Student: One target arginine sits among an aromatic ring, a serine and two acidic side chains of this antibody Fv. The target is the lysozyme inhibitor LprI N-terminal domain-containing protein from Hyphomicrobiaceae.

Target sequence: MIKMFYARSVIRPTAVAVLLALSTSAMTVSSAQAASHPSFNCRYADHITEYAICSSYWLGKLDRRMAYWFRKSMIRARHFGYARQERHEQRAWLRQRKACGGYKKCIARKYRQRIRILRNRATHV

Starting heavy (HC) and light (LC) chains: VH: QVQLLQGGAGLLKPSETLSLTCAVYGGSFSGYFWSWIRQPPGKGLEWIGEIDPFGRISYNPSLESRISISVDTSKNQVFLRVRFVTAADTAVYFCSGFSNKIGGRQVSDIWGQGTMVTVSS VL: DIVMTQSPLSLPVTPGEPASISCRSSQSLEDFYGDSILVWYLQKPGQAPHLLIYLASNRFSGVPGRFSGSGSGTDFTLKISRVEVEDVGVYYCMQDFQSPATFGQGTKLEIK

This is the structural model for those sequences.
């Protein structure tokens, strides 16, 4: 992100999404913009952690990746009868992420750790 | 209190470009989700698009090829442009602003008064 | 697009009596964190819509306590415990879970 500061910083603070929209206005603009949004609606964010995620392209991407693997993990959890436990663990993890406050490096670390766990569960029995 | 004042042309011919302005006054422009919504006479509401506080823009896919939303932060203004209008674009157009609790602010929901736009047949 | 279906579309009510409006979505509005991204608006005659309820059940500041929202997933309800004359207008539910945001058809509440 920082090494791409010119493009991302300009886009983040000044709403110059025109460059991204122009680059993807043909057929793929929506998918690129969707990949930059987290899986939750930032409009209804009510905690500093969610705000930090909403203000960062890369944290938004990590959030969507974690949400993807959670959905995959839940498919297996329902099949094998531990869906309630998986939901409970996810809620506990969300509290751990919330404990990062607004510190983006902390939040990113929590996401990477959680993605690894969920991916392993989704692909192993 | 933050308030919205709408401006722009109300009567258009087919194929013209609709340009609407939403001026924000009485408070901070930053931290708001700015949206455009329209309502054809006697009909329901249709979401047009929004720009979030981080500059991300989302458009209704049904209109995306013809619309643009932008802001001028130095003038505290939000803009909507709709190209190649037809009679189907006849509606009251609303701008709306929303802010959440982050940063110690209360949830805020504010709407402009609406601008009637008529596209002649 | 997510289709939002309201019922009833017309709701005549005697002042002082309860009212209930149903909103159903074509798919779940529950986000990853367990919140249902469902909003209720009231549009009084000649006015812009104004927010009543967000996140299915959170009452917006200044909205009278007689208004309440409930439901999750695909099935939502707005209740008015005692309708007052000032409550007339068209009630819209809206999903803000997935772009584009989409509205129900509206429920016109009017006094018998």

What holds that arginine?

Tutor: Every structure and binding outcome here is a computed prediction, with nothing measured. Numbering runs sequentially along each chain, and residues without HC or LC are the target's. Arg43 lies against HC Phe33 and Phe98, hydrogen-bonds to HC Ser35, and forms salt bridges with HC Glu50 and LC Asp96.

Student: What about HC V107I with LC D96E? HC Val107 makes no lasting contact, while LC Asp96, in CDR-L3, also hydrogen-bonds to Asn41 and Tyr44.

Tutor: Predicted binding is about unchanged, so the parent sequence stays. LC Glu96 still reaches all three partners, suggesting that the longer acid fits.

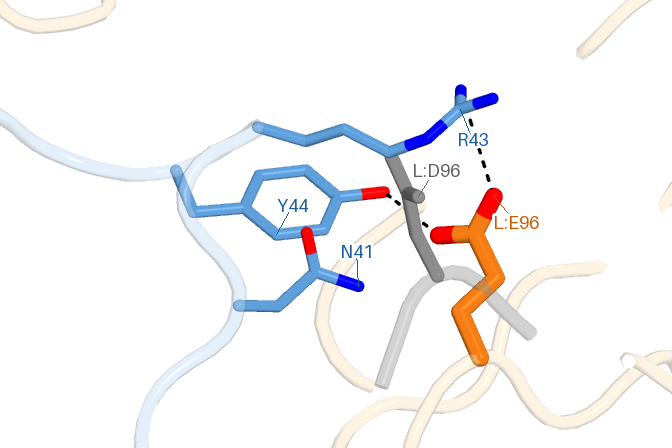
LC D96E beside Asn41, Arg43 and Tyr44, with the old side chain gray, the new one orange and target residues blue. In every panel, a dashed line is a polar contact in that particular model; only those that persist from model to model count as bonds in the text.

Student: And HC S35W with LC D96T, replacing two of Arg43's polar partners?

Tutor: That variant is much less likely to bind, by the model, and has no reliable placement. Tryptophan may crowd the arginine, and threonine cannot balance its charge.

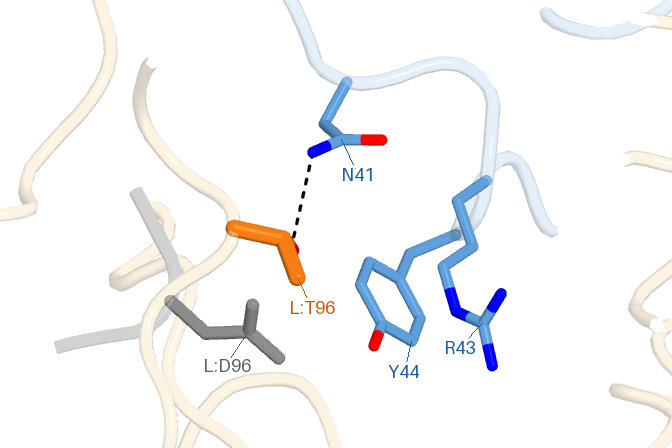
LC D96T with Asn41, Arg43 and Tyr44.

Student: HC D52Y and I57Q change CDR-H2 residues with no stable contacts.

Tutor: Together they are expected to hurt. HC Tyr52 reaches His37 and Cys42, but HC Arg56 stops resting against His37, so the ring may simply displace a useful neighbor.

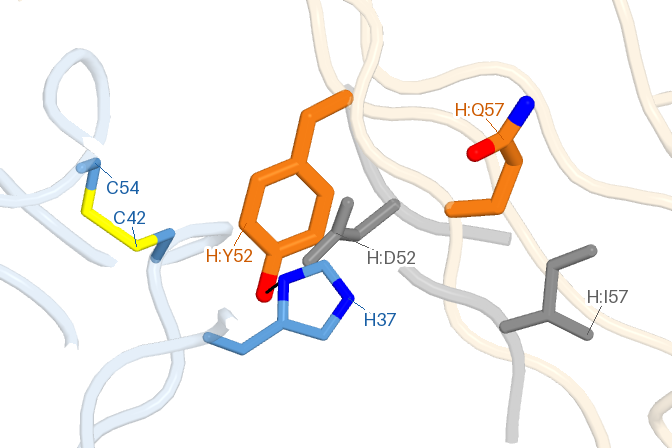
HC D52Y and I57Q near His37, Cys42 and Cys54.

Student: In CDR-H3, HC Phe98 lies against Arg43 and Tyr44, and HC Asn100 hydrogen-bonds to the backbone of Cys42, Arg43 and Ala45. What do F98Q and N100E do?

Tutor: They are expected to hurt badly, and no dependable complex emerges. Losing either the aromatic surface or the amide's hydrogen-bond donor could be responsible.

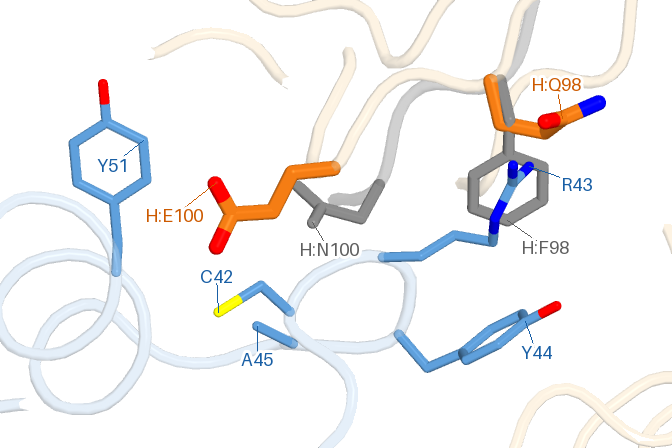
HC F98Q and N100E laid onto the parent's pose, near Cys42, Arg43, Tyr44 and Ala45.

Student: Take HC S58D with LC F32V. HC Ser58 has no steady partner; LC Phe32, in CDR-L1, touches Met66, Ala67, Phe70 and Gln90.

Tutor: This variant is more likely to bind, by the model, and becomes the parent sequence. LC Val32 meets Ala67, Phe70 and Arg71, while HC Asp58 has no firm contact. A smaller hydrophobic group may sit better against that helix, though neither edit is isolated.

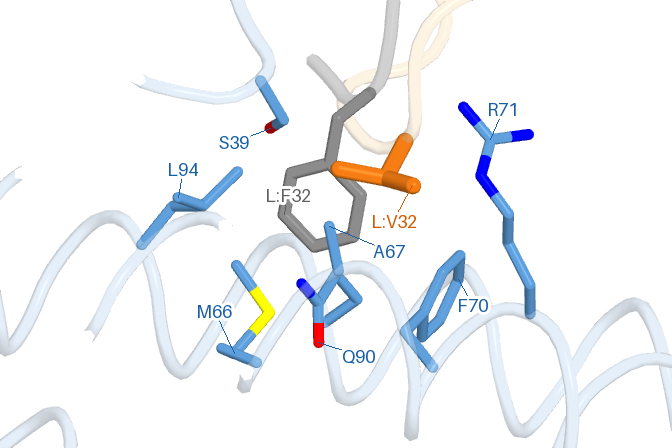
LC F32V near Met66, Ala67, Phe70, Arg71 and Gln90.

Student: What if LC D96E, at the acid facing Asn41, Arg43 and Tyr44, comes with LC D35K, where the aspartate holds nothing steadily?

Tutor: The pair is expected to help, and both are carried forward. LC Glu96 keeps its salt bridge, LC Lys35 grazes target Glu50, and LC Ile37 gains Asn41. Replacing a negative charge near that target glutamate may matter, since D96E's earlier pairing was neutral, but the parent sequence differs too.

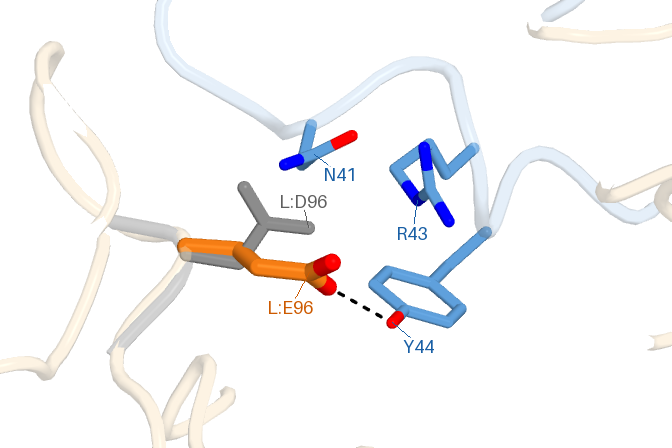
LC D96E with Asn41, Arg43 and Tyr44, the old binder laid onto the new pose.

Student: How about HC N100D with LC L55Y? HC Asn100 bonds to the Cys42 and Arg43 backbone, and LC Leu55, in CDR-L2, touches Tyr44.

Tutor: By the model, it is far less likely to bind, with no credible pose. Aspartate, like glutamate, cannot donate hydrogen bonds to backbone carbonyls, although the bulky tyrosine could also interfere.

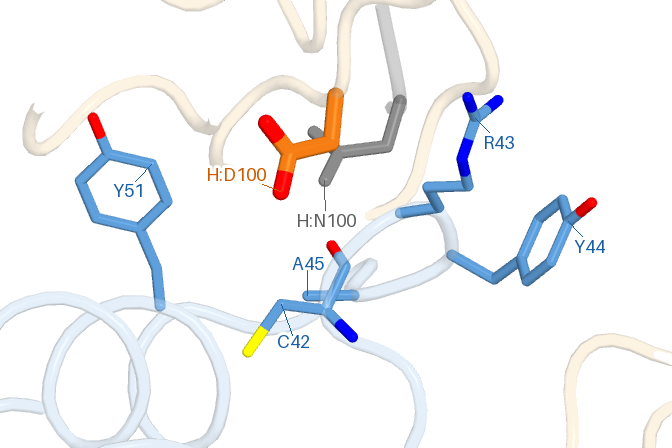
HC N100D near Cys42, Arg43, Tyr44 and Ala45.

Student: And LC I37L with F97Y? LC Ile37 contacts Asn41 and Tyr44; LC Phe97 has no regular partner.

Tutor: These are expected to help, and they join the parent sequence. LC Leu37 keeps both contacts, LC Tyr97 hydrogen-bonds to Arg71, and HC Asp58 settles against His37. The added hydroxyl is a plausible contributor, though leucine may also adjust the fit.

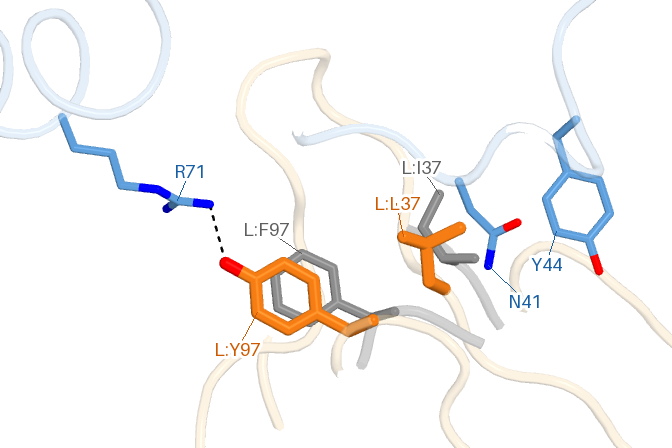
LC I37L and F97Y with Asn41, Tyr44 and Arg71.

Student: What about HC S30G and G104K? HC Ser30, in CDR-H1, has no lasting contact, and HC Gly104 just brushes Asp46.

Tutor: The predicted outlook stays about level, so neither is kept. Neither new residue engages the target; HC Ile102 gains Asp46 while HC Asp58 loses His37, perhaps an even trade.

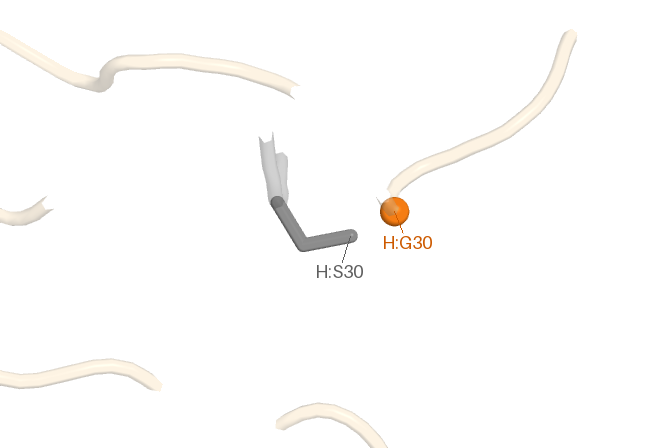
HC S30G, with no target residue close enough to draw.

Student: Suppose HC S30G comes with K101D, whose CDR-H3 lysine also lacks steady contacts in this parent sequence.

Tutor: It is about as likely to bind, by the model. HC Asp101 only skims Asp46 and Tyr51, probably too loosely for the charge reversal to matter.

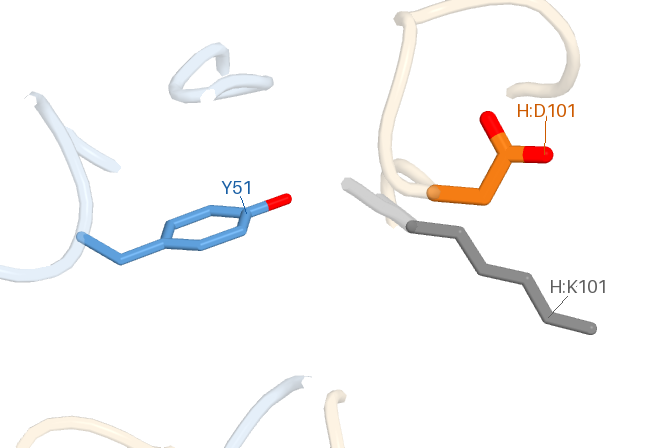
HC K101D near Tyr51.

Student: And HC S28G with S30G, two serines without steady partners?

Tutor: No real change is expected. The glycines hold nothing either, and gains and losses elsewhere appear to cancel.

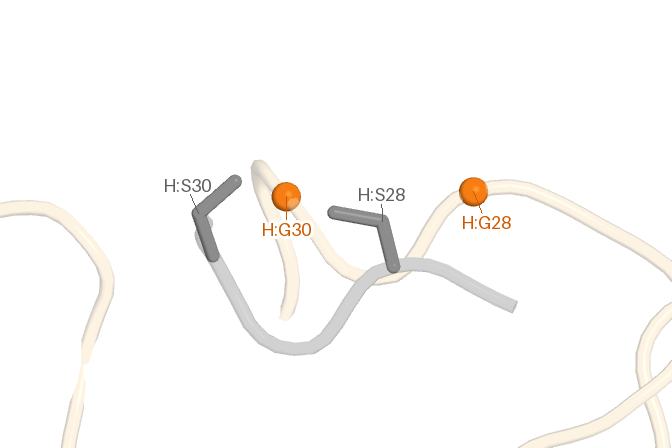
HC S28G and S30G, with no target residue within drawing range.

Student: HC Phe54, in CDR-H2, rests on Cys54 and Ser55, and LC framework Tyr54 on Tyr44. What happens with HC F54R and LC Y54L?

Tutor: Expect them to hurt greatly. HC Arg54 retains only Ser55, HC Arg56 loses its bond to the Cys54 backbone, and HC Asp58 leaves His37. LC Leu54 still touches Tyr44. Flat rings probably cover these surfaces better.

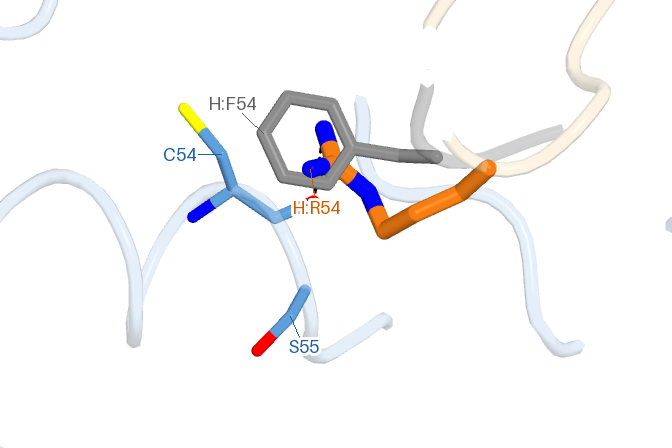
HC F54R with Cys54 and Ser55, the old binder laid onto the new pose.

Student: What of HC G55R and F98I? HC Gly55 scarcely reaches Ile11, while HC Phe98 lies on Arg43 and Tyr44.

Tutor: The variant is much less likely to bind, by the model. HC Ile98 keeps both partners, but LC Leu37 loses Tyr44, and HC Arg55 finds no stable contact. Isoleucine may be a poor substitute for a ring against arginine, or the CDR-H2 loop may need glycine's flexibility.

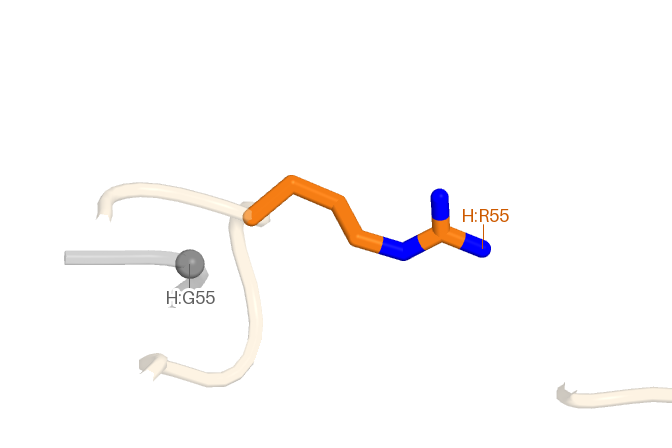
HC G55R, with no target residue near enough to show.

Student: Consider LC Y33L with L55V. LC Tyr33, in CDR-L1, contacts Phe40, Leu94 and Arg97 and hydrogen-bonds to Asp63 and Arg97; LC Leu55 touches Tyr44.

Tutor: They are expected to hurt severely. LC Leu33 meets Phe40, Leu94 and target Glu50 but loses both hydrogen bonds, while LC Val55 stays on Tyr44. This pocket seems to want a polar-tipped ring, though the shorter valine may share the cost.

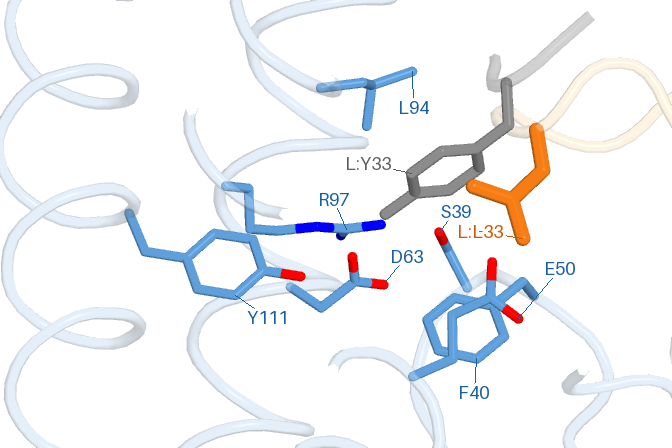
LC Y33L among Phe40, Asp63, Leu94, Arg97 and target Glu50.

Student: And HC S30G with LC F60L, where neither original residue holds the target?

Tutor: They are expected to make little difference, and the parent sequence stands. HC Arg56 gains a bond to the Ser36 backbone, but both edited positions remain without steady contacts.

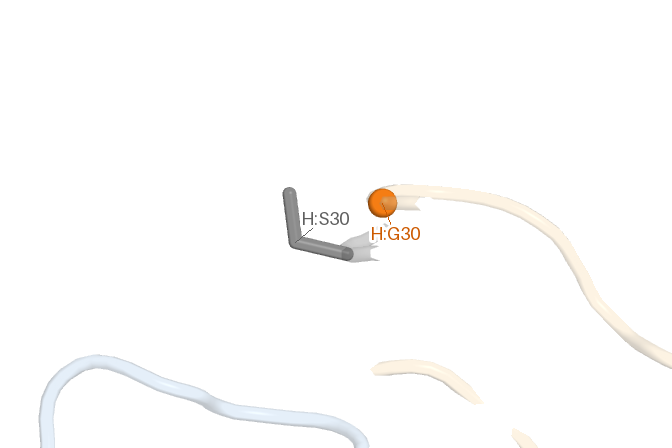
HC S30G, with no target residue close enough to appear.

Student: Which design comes out best?

Tutor: The one carrying HC S58D and LC F32V, D35K, I37L, D96E and F97Y. By the model, it is far more likely to bind than the start, and its interface is confidently predicted.

Its sequences: VH: QVQLLQGGAGLLKPSETLSLTCAVYGGSFSGYFWSWIRQPPGKGLEWIGEIDPFGRIDYNPSLESRISISVDTSKNQVFLRVRFVTAADTAVYFCSGFSNKIGGRQVSDIWGQGTMVTVSS VL: DIVMTQSPLSLPVTPGEPASISCRSSQSLEDVYGKSLLVWYLQKPGQAPHLLIYLASNRFSGVPGRFSGSGSGTDFTLKISRVEVEDVGVYYCMQEYQSPATFGQGTKLEIK

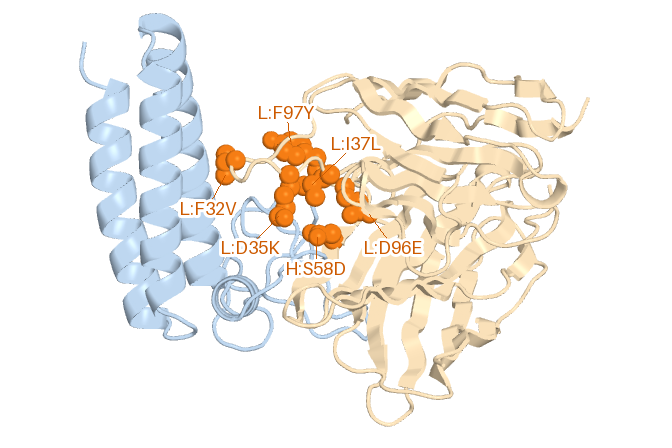
The whole final complex, target pale blue and binder pale orange, with side chains that differ from the start as orange spheres.

Student: So what does this target want?

Tutor: The predictions favor enclosing Arg43 and Tyr44. That means aromatic HC Phe33 and Phe98, small polar HC Ser35, acids at HC 50 and LC 96, and LC Leu37, Tyr54 and Leu55 around Tyr44, with HC Asn100's amide on the loop backbone.

On one side, they favor HC Phe54 over Cys54 and Ser55, with HC Arg56 and Asp58 at His37. On the other, they favor LC Tyr33 reaching Asp63 and Arg97, compact LC Val32 by Phe70, LC Tyr97 bonding to Arg71, and lysine at LC 35.

They argue against acids at HC 100, bulk at HC 35 or 52, losing the acid at LC 96, and removing the rings at HC 54 and 98 or LC 33 and 54. Because the edits come in pairs, each individual preference remains an inference.